Mutations at the interface of a minibinder and a MarR family regulator

The binder covers a largely helical surface of a DNA-binding MarR family transcriptional regulator from Methanococcus voltae. This surface runs from the target's N-terminal segment, along a helix with exposed hydrophobic side chains, to a cluster of small polar residues and a neighboring nonpolar patch flanked by lysines. All structures and binding effects described here are computed predictions, not measurements.

Target sequence: MKYTPNDLISHYIYLIHLELNILNNSLLKDCEITSSQFRVLSCLWVKDGLTQSEIHEYLGIKPSSISGLIDCLEKKGFLKRVVDKEDARINRIYLTEKSSEFKECCWEKAIGLNNDILEGFDEQEKEEVKKILVKLYDNVHKRLLNHDK

Starting binder sequence: SSEEEERAEERYDELESTLEEVGDALDEAEEDADDSEEDEIAELRFDADEFQDALVGIRNLGGPADDETLERLASIAGYYREQANELLERVRSR

The 94-residue binder meets the target mainly through helix 2, helix 3 and the loop between them. All mutations are in the binder, and each variant is compared with the parent sequence, meaning the best design up to that point.

1. F46T leaves predicted affinity about the same. On binder helix 2, F46 lies against target S36, I61, S65 and L69, whereas the smaller threonine makes no lasting contact. The aromatic ring therefore seems to contribute little net benefit, despite the surface it covers. The starting design remains the parent sequence.

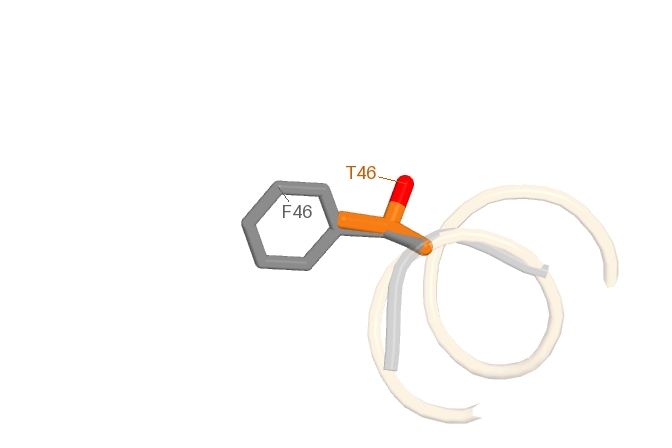
F46T, with the old binder laid onto the new pose, the old side chain gray and the new one orange; target residues, blue in close-ups, are too distant to be drawn here. Here and below, any dashes link polar atoms that lie close in one sampled model; the text counts only contacts that most of the models share.

2. E43L+D47L is predicted to bind worse and is dropped. In the parent's helix 2, E43 hydrogen-bonds to target N25, T34 and S36, and binder D47 to target N21, N25 and S36. The variant cannot be placed reliably on the target, so its contacts are unknown. Leucine side chains cannot form these bonds, a plausible cause of the decline, although the two mutations' effects cannot be separated.

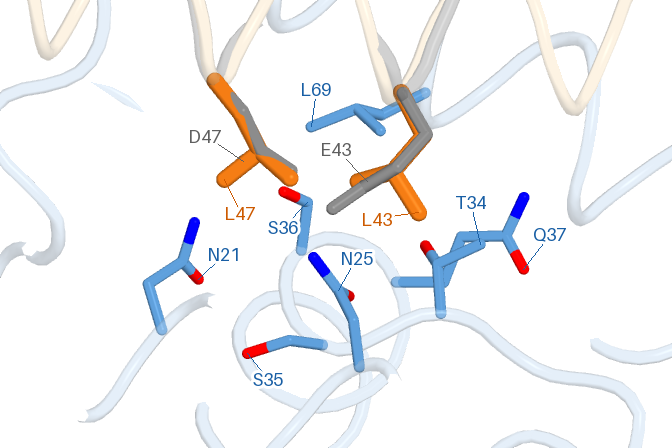
E43L+D47L laid onto the earlier design's pose, near target N21, N25, T34 and S36.

3. I58M makes no clear difference to predicted binding. Late in binder helix 2, I58 rests on target P5 and H11, while methionine reaches target Y14 instead. One packing arrangement appears to replace another of similar value, and the parent sequence keeps isoleucine.

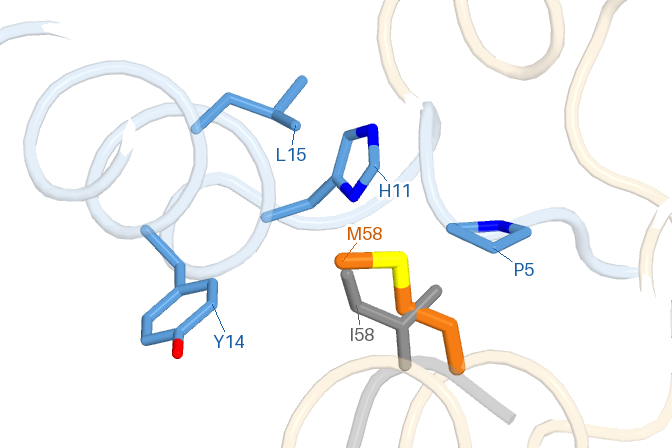
I58M with target P5, H11, Y14 and L15.

4. With F46L+T69L, predicted affinity is essentially unchanged. Of the phenylalanine's partners, binder L46 retains only target L69. On binder helix 3, replacing T69 removes a hydrogen bond to target N6, preserves packing against target H11 and L15, and adds target P5. The added nonpolar contact may offset the losses. Neither mutation is kept.

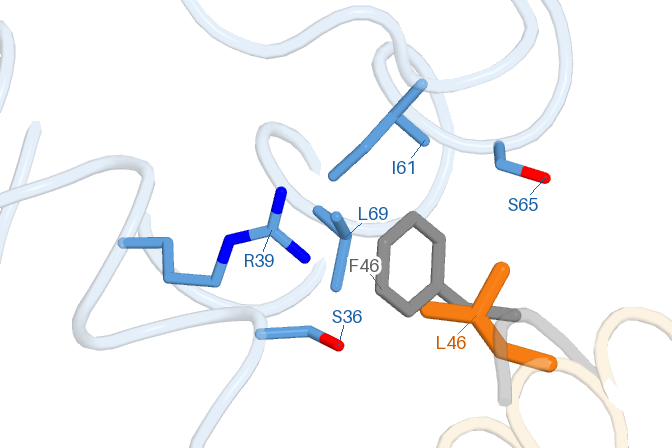
F46L with target S36, R39, I61, S65 and L69.

5. D47E+A65P has higher predicted affinity and becomes the parent sequence. The longer binder E47 keeps the hydrogen bond to target N25 but gives up those to target N21 and S36. In the binder loop, P65 sits against target P5, as alanine does. Binder E50 gains a hydrogen bond to target N21 and a backbone hydrogen bond to target Y14, while losing its salt bridge to target R39. Proline may stiffen the loop, or glutamate may let helix 2 settle differently, but neither can be credited alone.

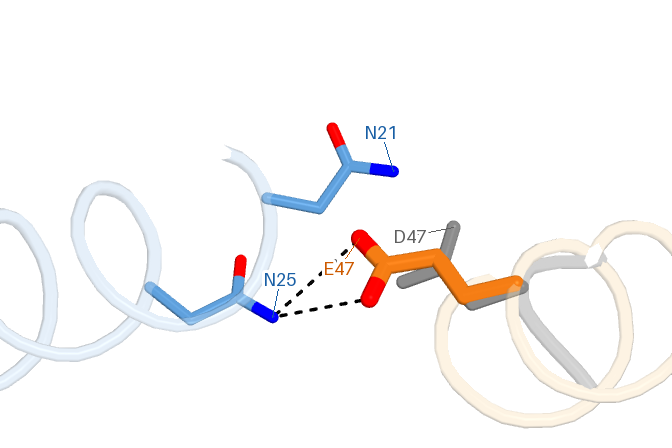
D47E with target N21 and N25, the old binder laid onto the new pose.

6. D35Y is predicted to bind about as well as the parent sequence and is not retained. Near the start of binder helix 2, D35 has no persistent partner, and tyrosine extends to target G68. Glycine offers a ring little surface, so this peripheral contact may be too small to matter.

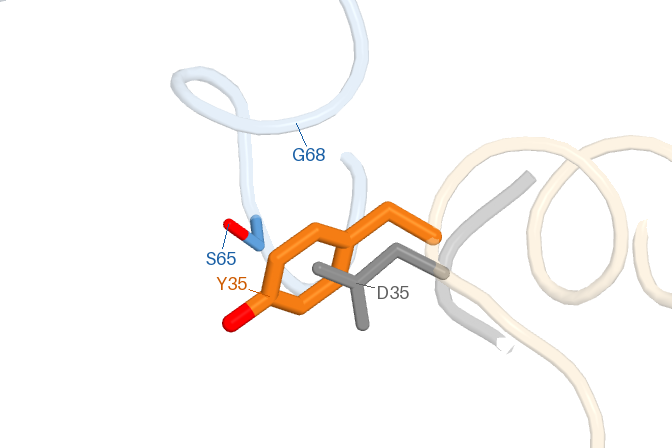
D35Y with target S65 and G68.

7. Predicted affinity holds level with D39L. On binder helix 2, D39 touches target L69, and leucine spreads across target S36, I61, S65 and L69. A nonpolar side chain seems suited to this patch, so the contacts do not explain the lack of benefit. The parent sequence stands.

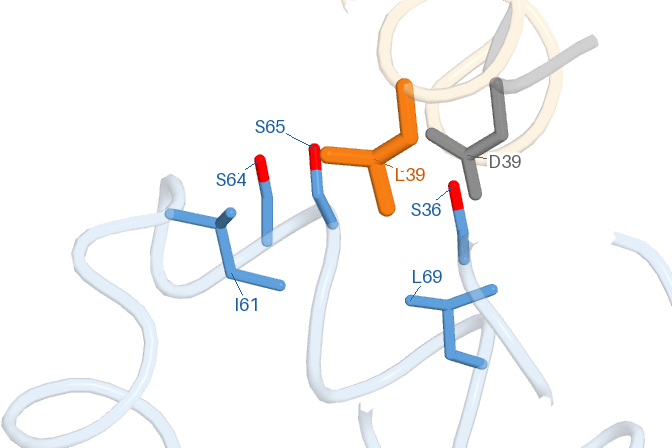
D39L with target S36, I61, S64, S65 and L69.

8. E40L+Y80F is predicted to bind far worse and is discarded. In the parent, E40 on helix 2 only grazes target T34, and Y80 on binder helix 3 only grazes target N21 and I22. No dependable bound arrangement emerges for the variant. Both mutations remove polar groups at the edge of the interface, but such faint contacts do not account for so large a loss, and either mutation could be responsible.

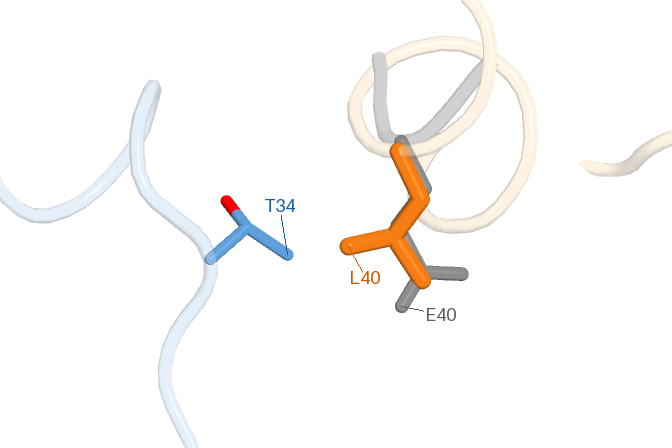
E40L laid onto the earlier design's pose, beside target T34.

9. For F46I, predicted affinity is higher, and the mutation is carried forward. In the current parent, F46 no longer holds a stable contact, whereas isoleucine meets target S65 and L69. Salt bridges also form from binder D49 to target K62 and from binder E50 to target R39, and binder F51 regains target L18. A compact, branched hydrophobe may seat helix 2 better here. Threonine and leucine bring no gain in variants 1 and 4, but their parent differs, so the benefit could depend on background as well as shape.

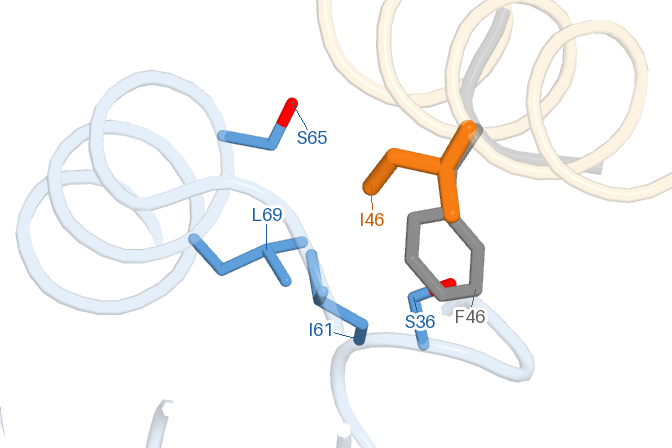
F46I with target S36, I61, S65 and L69, the old binder laid onto the new pose.

10. E50D+L61I has little effect on predicted affinity. The shorter binder D50 still hydrogen-bonds to target H17 but no longer bonds to target N21 or R39. At the end of binder helix 2, isoleucine keeps target P5 and L8 and exchanges target H11 for T4. A salt bridge from binder E5 to target K2 and a hydrogen bond from binder E43 to target N25 appear and may compensate. The pair is not adopted.

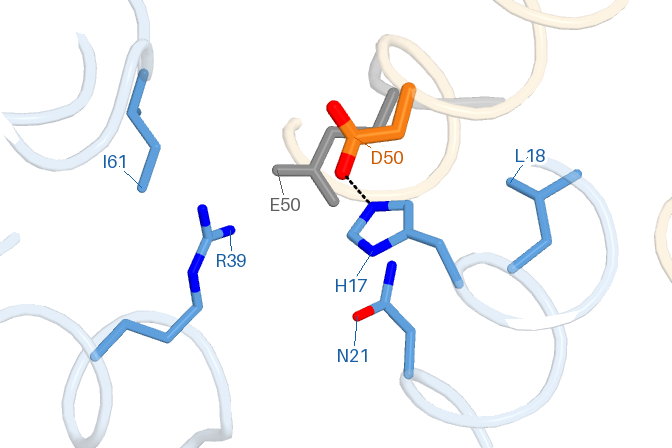
E50D with target H17, L18, N21, R39 and I61.

11. Predicted affinity is lower for E43D+I46F, so the parent sequence is unchanged. Binder E43 hydrogen-bonds to target T34 and S36, including the serine's backbone, while aspartate merely rests against target T34. The restored binder F46 touches target I61 instead of S65 and L69, and the salt bridges to target K76 and R39 disappear. Lost polar bonds probably matter, but this variant also undoes F46I, so aspartate's share is uncertain.

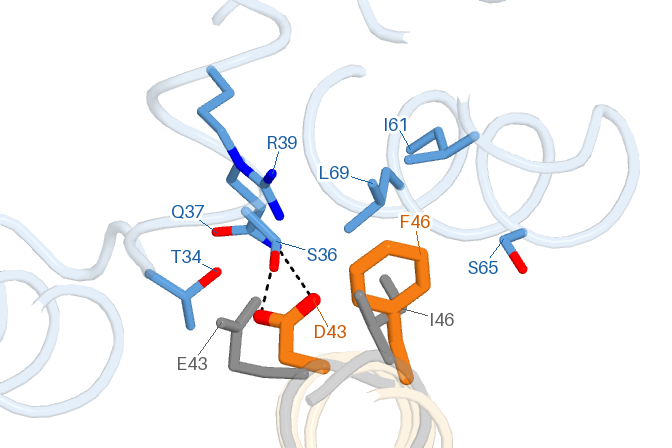
E43D+I46F with target T34, S36, R39, I61, S65 and L69.

12. G63T+Y79R is predicted to bind worse and is set aside. In the binder loop, G63 scarcely reaches the target, whereas threonine contacts target Y3 and T4 and hydrogen-bonds to the backbone of target Y3. On binder helix 3, arginine largely gives up the tyrosine's packing against target I22. Losing that packing, or the backbone freedom of glycine, may outweigh the new loop contacts.

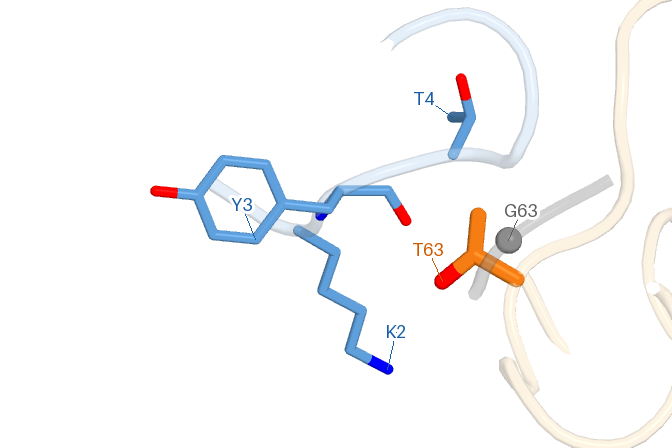
G63T with target K2, Y3 and T4.

13. G63F+D66H gives lower predicted affinity and is not kept. Binder F63 leans on target Y3. Binder H66 preserves the packing and backbone hydrogen bond with target N6, but loses the aspartate's additional hydrogen bond to it. Nearby, binder I58 leaves target Y14, and binder L61 leaves target L8 and H11. Bulkier loop residues may displace the end of helix 2, though neither mutation is tested alone.

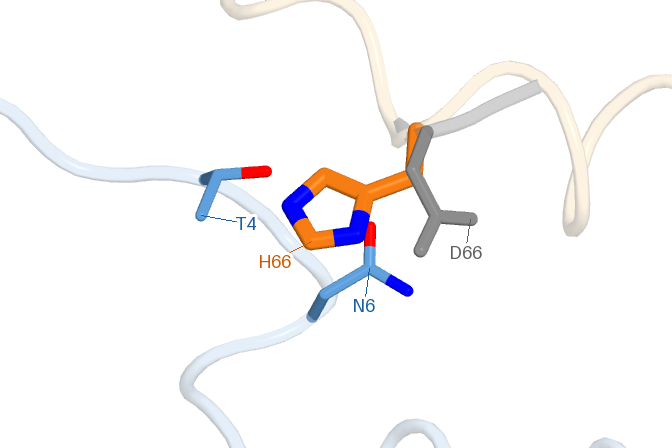
D66H with target T4 and N6.

14. E43N is predicted to bind better and enters the parent sequence. Binder N43 keeps the hydrogen bonds to target S36 and its backbone, and bonds to target N25 in place of target T34, which it still touches. A short, neutral amide can both donate and accept hydrogen bonds, and may fit this polar cluster without the cost of burying a charge. The bond to target N25 is unlikely to be the whole explanation, since glutamate also makes it in variants 10 and 12.

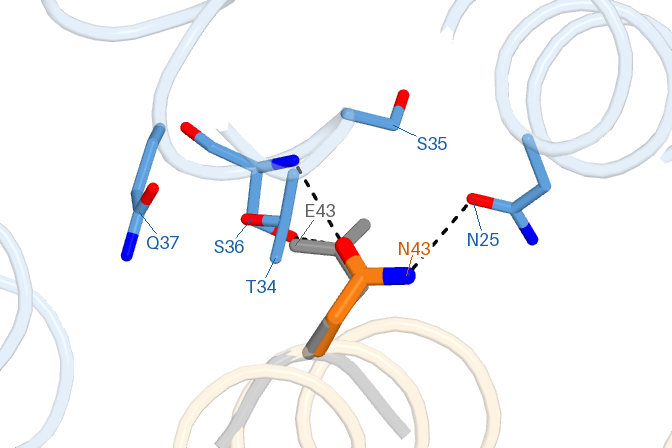
E43N with target N25, T34, S35, S36 and Q37.

15. With N43Q, predicted affinity is far lower, and asparagine stays. Glutamine still hydrogen-bonds to target S36 and its backbone, but not to target N25. Along binder helix 2, D39 loses its salt bridge to target K76, binder I46 loses target I61, and binder E47 loses target N21. Because the amide is unchanged, the extra methylene is the likely cause, perhaps shifting the helix away from its neighboring partners.

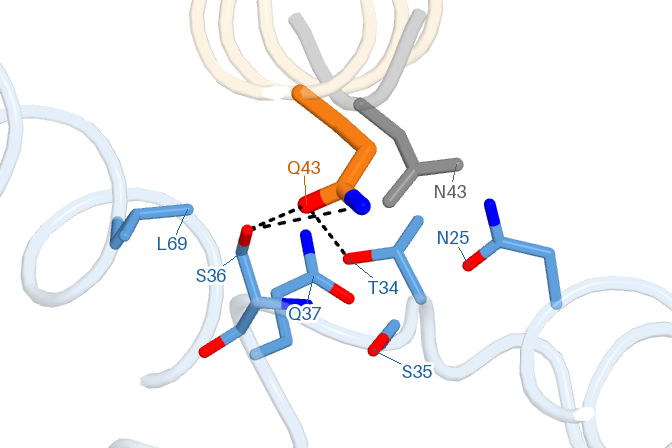
N43Q with target N25, T34, S35, S36, Q37 and L69.

The best design overall is variant 14, which carries E43N+F46I+D47E+A65P. It is predicted to bind far better than the starting design, and its interface is modelled with confidence.

Final binder sequence: SSEEEERAEERYDELESTLEEVGDALDEAEEDADDSEEDEIANLRIEADEFQDALVGIRNLGGPPDDETLERLASIAGYYREQANELLERVRSR

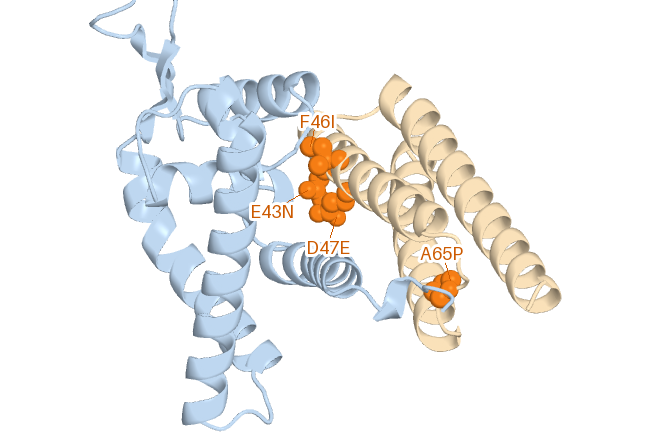
The whole final complex, with the target pale blue, the binder pale orange and the side chains of E43N+F46I+D47E+A65P as orange spheres.

Against this target, the predictions favor a helix 2 that matches polar and nonpolar patches with side chains of suitable length. The clearest preferences are asparagine at binder position 43, facing target N25, T34 and S36, and isoleucine at binder position 46, against target I61, S65 and L69. Binder E47 and P65 are supported only as a pair. Acidic binder residues D39, D49 and E50 pair with target K76, K62 and R39, respectively, although positions 39 and 50 tolerate some change.

In the rest of the modelled interface, hydrophobic binder residues F51, A54, I76 and Y79 cover target Y14, L18 and I22, while binder I58, L61 and P65 gather around target P5. Binder D66 and T69 hydrogen-bond to target N6, and binder R72 pairs with target E19. Most of these positions are not tested individually.

The predictions argue strongly against glutamine at binder position 43 and against E40L+Y80F. They also disfavor E43L+D47L at the polar cluster, E43D+I46F, and both combinations that replace the loop glycine, G63T+Y79R and G63F+D66H. Simply adding hydrophobic contact at binder position 35 or 39 brings no predicted gain.